Designing a minibinder against a DUF1990 family protein

The target is a DUF1990 family protein from Actinomycetota.

Target sequence: MVSPSGIGGSVDQCSVQVVNPIRSRDDEHMISWRAPSPSQMDRFVRKCSATGFNTPLGLTNGAAPARWFVDDVDAILGVGPEAFAAASDAMRSWAEMDLPWFRVHRPESIPLEPGVVVAYAIRVAGLWMPFACRIVSVTDETGPDGSRRFGFVYATIGSHAAQGEERFLVTFNPRSGEVHGSIRAVSRPARWFVWIGLPVARRAQRLFKPEALAALAASVRQRLAQDRSTRPR

Starting binder sequence: MEKIIDEAVEFFFGREEKPTDEEILEFSLKIAKKYGFDEEAAAQFHFSLVAIAELYKNKGDEVSEEEFKKNMREALRNLLKDILA

Predicted structure:
Amino acid sequence: MVSPSGIGGSVDQCSVQVVNPIRSRDDEHMISWRAPSPSQMDRFVRKCSATGFNTPLGLTNGAAPARWFVDDVDAILGVGPEAFAAASDAMRSWAEMDLPWFRVHRPESIPLEPGVVVAYAIRVAGLWMPFACRIVSVTDETGPDGSRRFGFVYATIGSHAAQGEERFLVTFNPRSGEVHGSIRAVSRPARWFVWIGLPVARRAQRLFKPEALAALAASVRQRLAQDRSTRPR
Amino acid sequence: MEKIIDEAVEFFFGREEKPTDEEILEFSLKIAKKYGFDEEAAAQFHFSLVAIAELYKNKGDEVSEEEFKKNMREALRNLLKDILA
């Protein structure tokens, strides 16, 4: 008996996922030997732009829910208002995500604005996989004491291997003059990823945040050095 | 490390049918025990083999077997540098 088309499981316009998500026929988990091409990532972004958050929002505000991982990393990025400006500009350019094993798609075209999709590819266990987040909020505040805060929060969308929210923040302390970068992540593995993915996900999380802040710090140093080299003789 | 890579390639291609999820797990555990992987390394190796198997099922016919093996060796080499370092 040949199964008729449209048998109870029409999935052309439905949000219902296939029985085995890791083996989706729609190839939603695009695995590749090399970082995906720009056109492959463009196609991925188009698919993800129609998807919603797979996680609660507000996770990085206050106490995290039970059974979620919380990671907090902080690093000094420089000193003075020029360092704060350089760090803020570097973050607008996604410099903290420019790592050999982590590639943001078209970073020059992603404004820091709520609702914007941030797609990237990660090398995990020797292979490249794409994922997407959506920006939840952006912070650009000056406190009454002259302190400054700039940053954003994004959260996972669609079939991301994790569920969670991440807050990226640059702060300026006017008393000490110190500029700090901080990343707070609240996450857990996606349900389909739990069996084989937890140690892999935890390793990636453990490596990303300090490497991201180190990349941001390096970008700050580079921007400050370039400013000096472009000064008039 | 090349020895491990050679065994993995033979596991995937020295057979008539593509390996099942159970066979991949059993192989990954065997290699982890044989070469002394800790728990984190064993999990990463297993995950890599699962990801390679998925790629083989979805894109194995788009390139020659020789080209697939070459890419597989490079991916595993990069993985093993990370987990054995």
């Amino acid at each position: 008996m040949v199964s008729p088309s449209g048998i109870g499981g029409s999935v052309d316009q439905c949000s219902v996922q296939v029985v085995n998500p890791i083996r989706s026929r729609d190839d939603e988990h695009m695995i590749s030997w090399r970082a995906p091409s720009p056109s492959q990532m463009d196609r991925f972004v188009r698919k993800c732009s129609a998807t919603g958050f797979n996680t609660p929002l507000g996770l990085t505000n206050g106490a995290a829910p039970a059974r979620w991982f919380v990671d907090d990393v902080d690093a000094i990025l420089g000193v003075g208002p020029e360092a704060f400006a350089a760090a803020s500009d570097a973050m607008r350019s996604w410099a903290e995500m420019d790592l050999p094993w982590f590639r943001v798609h078209r970073p020059e075209s992603i404004p820091l604005e709520p609702g914007v999709v941030v797609a990237y590819a990660i090398r995990v266990a020797g292979l490249w996989m794409p994922f997407a987040c959506r920006i939840v909020s952006v912070t650009d505040e000056t406190g009454p004491d002259g302190s400054r805060r700039f940053g954003f929060v994004y959260a996972t969308i669609g079939s991301h291997a994790a569920q969670g929210e991440e807050r990226f923040l640059v702060t300026f302390n006017p008393r000490s003059g110190e500029v700090h970068g901080s990343i707070r992540a609240v996450s857990r593995p996606a349900r389909w990823f739990v069996w084989i993915g937890l140690p892999v996900a935890r390793r990636a999380q453990r490596l990303f945040k300090p490497e991201a802040l180190a990349a941001l710090a390096a970008s700050v140093r580079q921007r400050l050095a370039q400013d000096r080299s472009t000064r008039p003789r | 490390m090349e020895k491990i890579i050679d065994e993995a390639v033979e596991f995937f291609f020295g057979r008539e049918e593509k390996p099942t999820d159970e066979e991949i797990l059993e192989f990954s555990l065997k290699i982890a025990k044989k070469y002394g992987f800790d728990e984190e390394a064993a999990a990463q190796f297993h995950f890599s083999l699962v990801a390679i198997a998925e790629l083989y099922k979805n894109k194995g016919d788009e390139v020659s077997e020789e080209e697939f093996k070459k890419n597989m060796r490079e991916a595993l080499r990069n993985l093993l540098k990370d987990i054995l370092a």

All structures and binding outcomes here are model predictions, and experiments might show something different.

The first variant combines Q44L, F47M and E54D, and its predicted affinity is lower than that of the starting design. All three positions lie on binder helix 3. At the start, Q44 rests against target V200 and R203, F47 sits among target V124, A125, M129, F193 and V200, and E54 meets target R23 and I31. The model cannot place the variant reliably, so its contacts are unknown. Taking an aromatic ring out of hydrophobic surroundings is a plausible cost, but the edits cannot be separated. The starting sequence remains the working design.

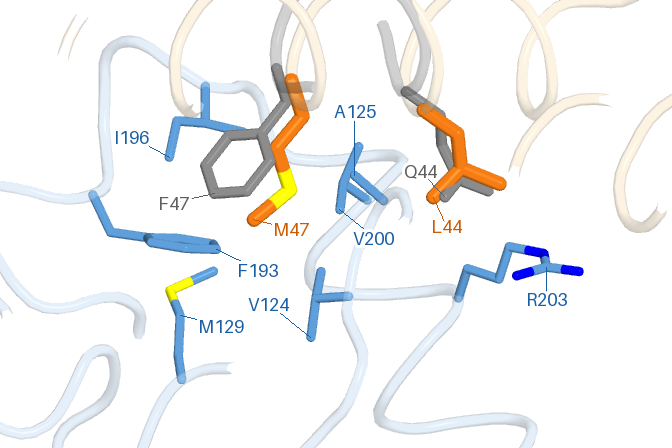
F47M and Q44L near target V124, F193, V200 and R203, with old side chains in gray, new ones in orange and target residues in blue. Dashes in these pictures mark polar contacts in a single prediction; the text follows the consensus of the predictions, so the two can differ.

The set E40Q, N58K and A75I is predicted to be severely damaging. Binder E40, on helix 3, forms salt bridges with target R203 and R206, which neutral glutamine cannot do. Binder A75, on helix 4, lies against target W33, where a branched side chain may not fit, while N58 has no stable partner. No dependable structure emerges to test these ideas, and the edits are dropped.

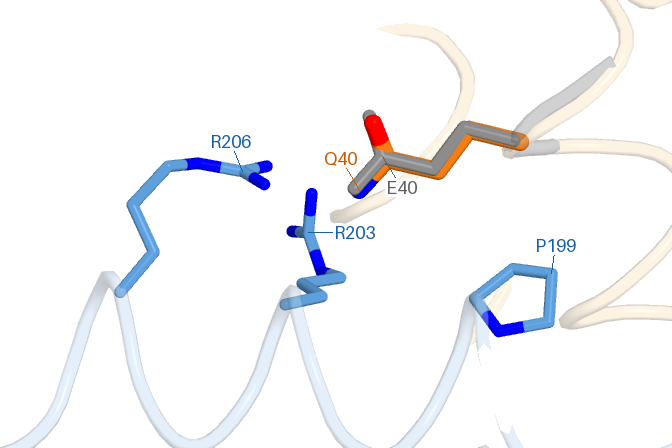
E40Q beside target P199, R203 and R206, with the variant overlaid on the earlier design's pose.

A51M, alone on helix 3, is predicted to be advantageous. Alanine reaches only target L127. Methionine keeps that contact and extends to the target's strand residues V124 and M129 and loop residues I31 and A125, so it probably fills hydrophobic space that alanine leaves empty. The binder also shifts, bringing its D21 against target W192 and its E54 against target F193. In exchange, binder E40 loses its salt bridge to target R206, A43 leaves target P199, and F47 leaves target M129. This variant becomes the working design.

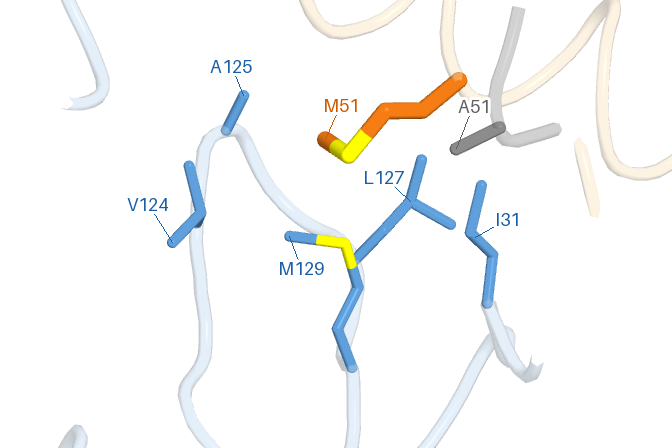
A51M among target I31, V124, A125, L127 and M129.

With F47Y, L55A and F68M, the binder is far less likely to bind, by the model. In the working design, F47 is surrounded by target V124, A125, F193, V194, G197 and V200, a nonpolar setting that may suit a tyrosine hydroxyl poorly. Binder L55 covers target I31 and W33, and F68 reaches the same tryptophan from helix 4. Shortening one and removing the other's ring could uncover that target loop. The variant has no reliable placement, so any of the edits may be responsible, and none is kept.

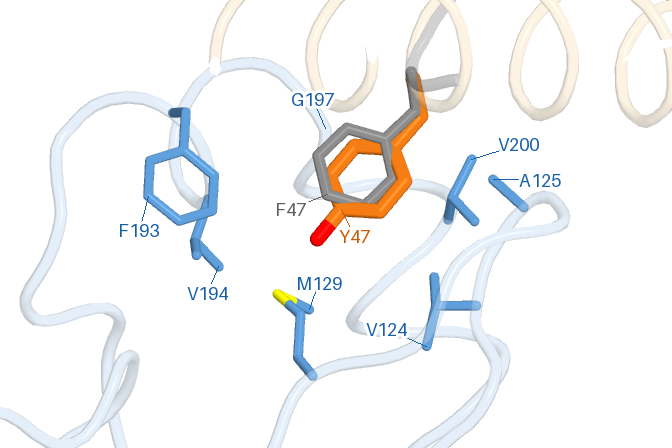
F47Y near target V124, F193, G197 and V200, with the variant overlaid on the earlier design's pose.

Pairing D21E with L55M gives higher predicted affinity. On binder helix 2, the longer glutamate keeps the contact with target W192 and adds target I196. Methionine at 55 retains target I31 and W33 and also reaches S32 and L127, suggesting that a flexible chain can span the target's loop and strand. Elsewhere, binder E54 gains target W192, while M51 loses target V124. Either edit could supply the benefit, and both enter the working design.

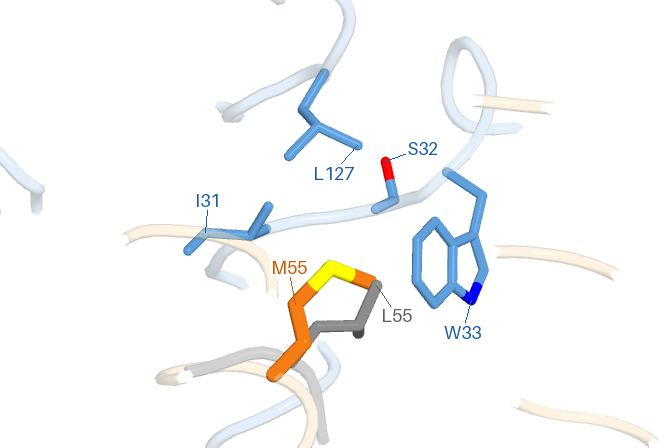
L55M beside target I31, S32, W33 and L127.

The combination E21Y, M55N and K59H is computed to be strongly unfavorable. Beforehand, binder E21 lies against target W192 and I196, M55 against target I31, S32, W33 and L127, and K59 only grazes target I31. A short, polar asparagine seems a poor substitute for methionine on that largely hydrophobic surface. The model finds no trustworthy arrangement, however, and the other edits may contribute. The working design is unchanged.

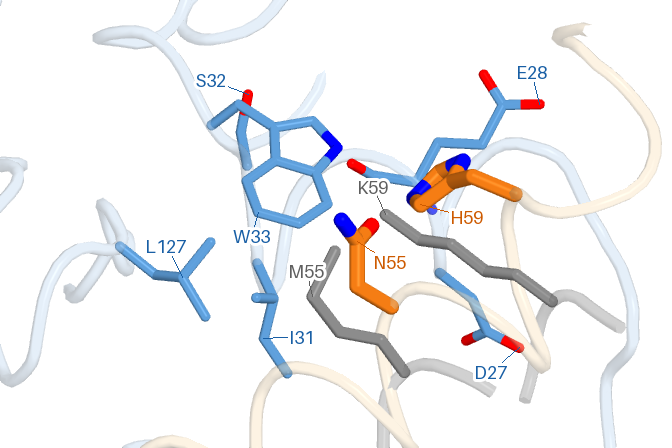
M55N and K59H near target E28, I31, S32, W33 and L127.

The variant carrying E40M, Q44E and E54I is more likely to bind, by the model. Binder position 40 gives up its salt bridge to target R203, and the methionine lies along P199, V200 and R203 of a target helix. The new E44 takes over the salt bridge while keeping glutamine's contact with target V200. Binder I54 touches the same target residues as the glutamate it replaces, I31, W192 and F193, but its nonpolar side chain probably suits them better. Binder V50 also gains target W192, and E21 loses target I196. The credit belongs to the set, and all three edits are carried forward.

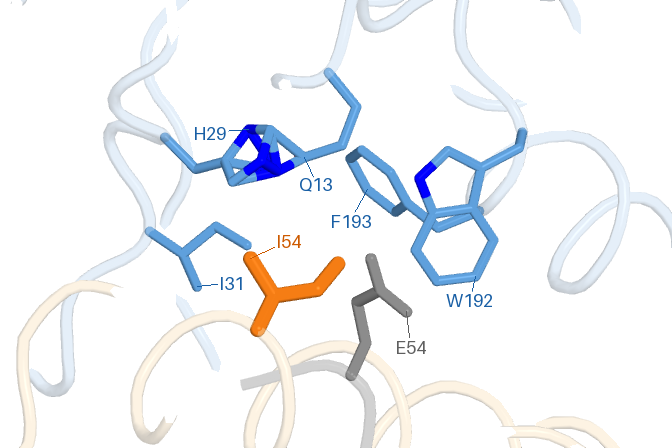
E54I with target I31, W192 and F193.

Reverting position 51 with M51A lowers predicted affinity. The binder's methionine contacts target I31, V124, L127 and M129, whereas alanine only brushes I31, L127 and M129. A new contact between binder N58 and target E28 does not compensate. Single edits in both directions now support the inference that this space needs filling, and M51 stays.

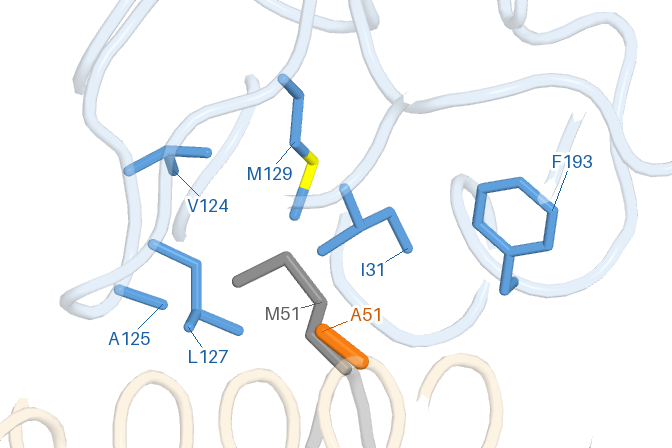
M51A among target I31, V124, L127 and M129.

N58R is predicted to be tolerated, with essentially no change. On binder helix 3, asparagine skims target D27 and H29. Arginine leans on target E28 and forms a hydrogen bond to the backbone of target H29. The added contacts bring no evident gain, perhaps because polar groups at the rim of an interface are about as well satisfied by water. The working design keeps N58.

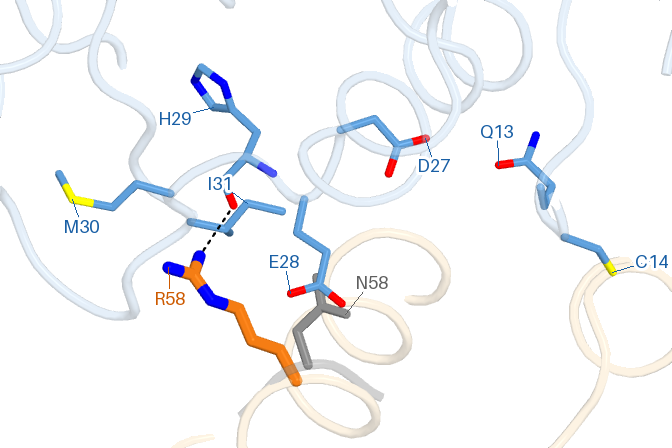
N58R beside target D27, E28 and H29.

Together, A43S, E44A and A75I give much lower predicted affinity. Binder A43 makes only glancing contact with target P199 and V200, but E44 supplies the salt bridge to target R203, which alanine cannot form. Isoleucine at binder position 75 may again crowd target W33. Both variants containing A75I fare very poorly and lack a reliable structure, yet both also remove an acidic partner of target R203, so the two explanations remain entangled. These edits are discarded.

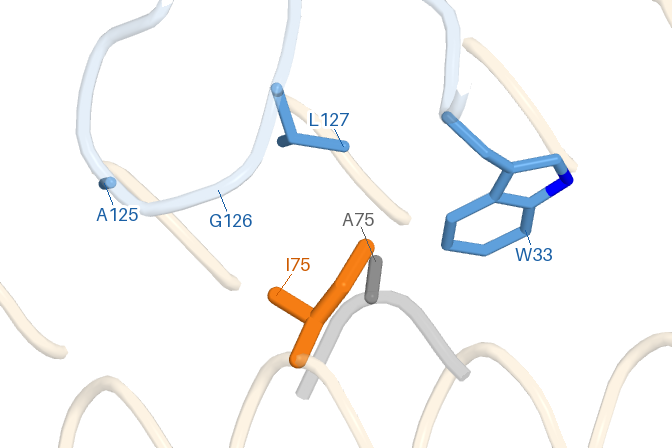
A75I near target W33, A125, G126 and L127.

The single edit I54N is computed to be unfavorable. Isoleucine contacts target I31, W192 and F193, while asparagine holds only I31, and binder V50 loses target W192 as well. A short polar side chain apparently cannot engage the target's aromatic pair, which even the longer glutamate reaches. I54 is retained.

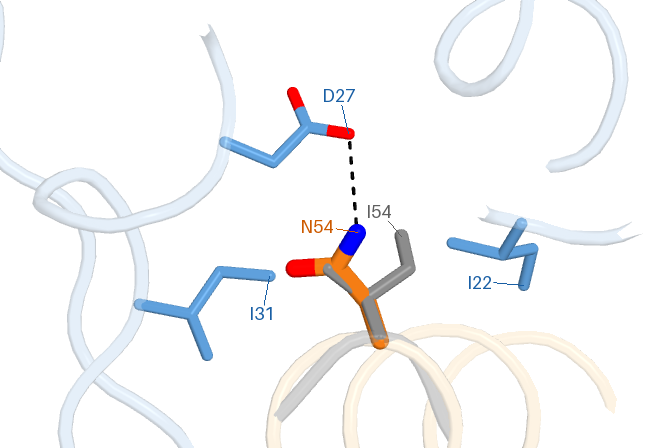
I54N near target I22, D27 and I31, with the old binder overlaid on the new pose.

K57D with N58R leaves predicted affinity about the same. Binder position 57, on helix 3, has no lasting contact as either lysine or aspartate. R58 replaces asparagine's faint contacts and this time sits near the positively charged target R191. Repulsion might be expected, but the pair of edits shows no net penalty. Neither is adopted.

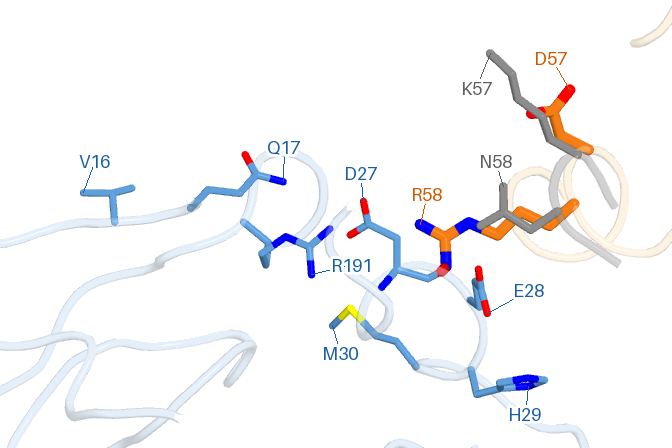
N58R and K57D near target D27, E28, H29 and R191.

The variant with M55Y, K59H and D82N is predicted to be highly damaging. Tyrosine at 55 keeps target I31 and W33 but loses S32 and L127. The other edits look peripheral: binder position 59 trades a light touch on target H29 for one on target E28, and position 82, on helix 4, grazes target R123 either way. Binder N58 gains contact with target E28. The likeliest reading is that a rigid ring cannot follow methionine's path, although M55Y is not tested alone. The working design stands.

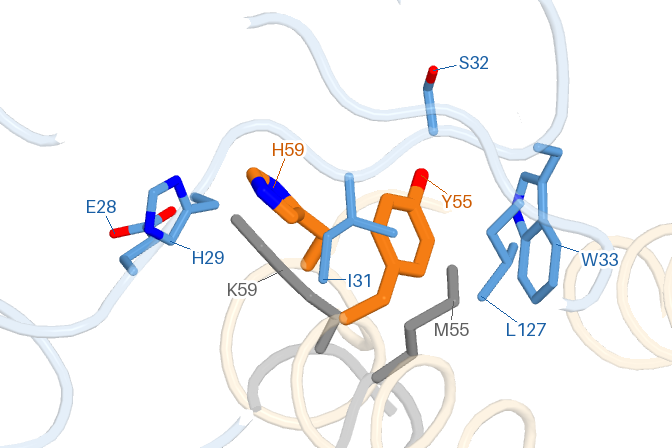
M55Y and K59H with target E28, H29, I31, S32, W33 and L127.

A53G with N58R is computed to be neutral. Neither alanine nor glycine at binder position 53, on helix 3, engages the target steadily. R58 reaches target E28, beyond asparagine's light contacts, and again approaches the like charge of target R191. Arginine at 58 has now made no clear difference in three settings, which suggests that this position contributes little. The pair is not kept.

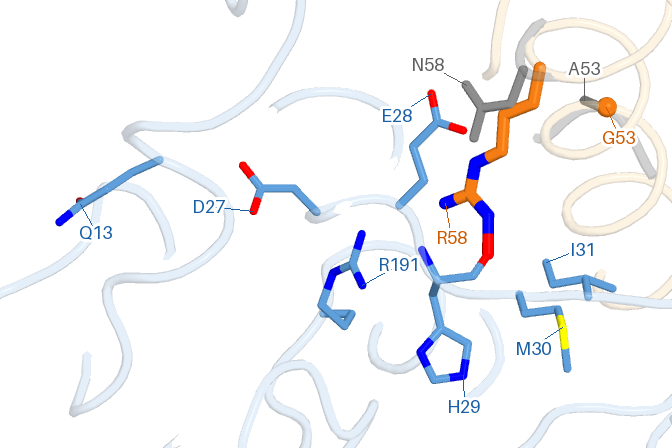
N58R and A53G near target D27, E28, H29 and R191.

M51G with M55L makes the design much less likely to bind, by the model. Where binder M51 contacts target I31, V124, L127 and M129, glycine scarcely reaches I31 and L127, and it may also loosen helix 3. Leucine at 55 keeps target I31 and W33 but gives up S32 and L127. Both edits withdraw from target L127, which plausibly compounds the loss, so both methionines remain.

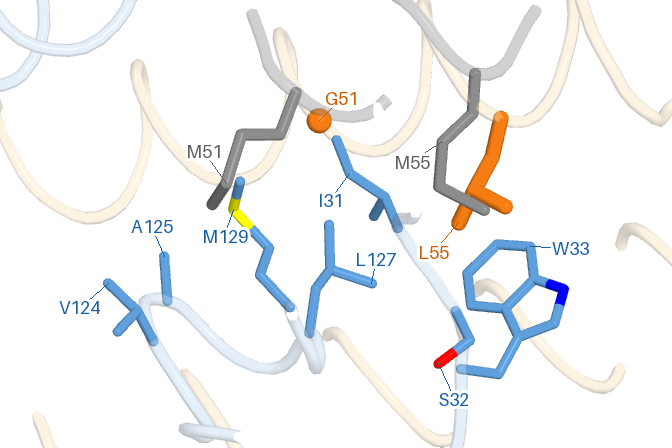
M55L and M51G among target I31, S32, W33, V124, L127 and M129.

The best design overall carries D21E, E40M, Q44E, A51M, E54I and L55M. Its predicted affinity is far higher than that of the starting design, and its interface is modelled with confidence.

Final binder sequence: MEKIIDEAVEFFFGREEKPTEEEILEFSLKIAKKYGFDEMAAAEFHFSLVMIAIMYKNKGDEVSEEEFKKNMREALRNLLKDILA

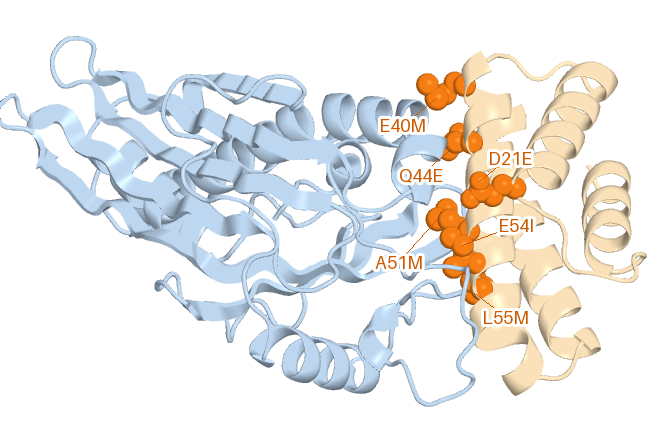
The final complex, with the target in pale blue, the binder in pale orange and side chains that differ from the start as orange spheres.

Against this target, the predictions favor a binder whose helix 3 presents a long hydrophobic face. At its center, F47 sits among target I7, V124, F193, G197 and V200, and M51 fills the space by target I31, V124, L127 and M129. Position 54 favors a nonpolar side chain such as isoleucine against target W192 and F193, with binder V50 and E21 also meeting W192. Position 55 appears to favor flexible methionine, which spans from target W33 to L127. Single edits support the choices at 51 and 54, while those at 47 and 55 rest on combined edits.

Around this core, the predictions favor M40 along the target helix and an acidic partner for target R203, here E44. Binder S48 forms a hydrogen bond to the backbone of target A125, and L79 rests on the same residue. Binder I52, F68, N71, M72 and A75 gather around target W33, and E74 pairs with target R34, although most of these positions are never varied.

The predictions disfavor a small residue at binder position 51 and a short polar one at 54. Less certainly, they disfavor replacing F47, putting a small, polar or aromatic residue at 55, enlarging A75, and leaving target R203 without a countercharge. The edits tried at binder positions 53, 57 and 58 offer no predicted gain.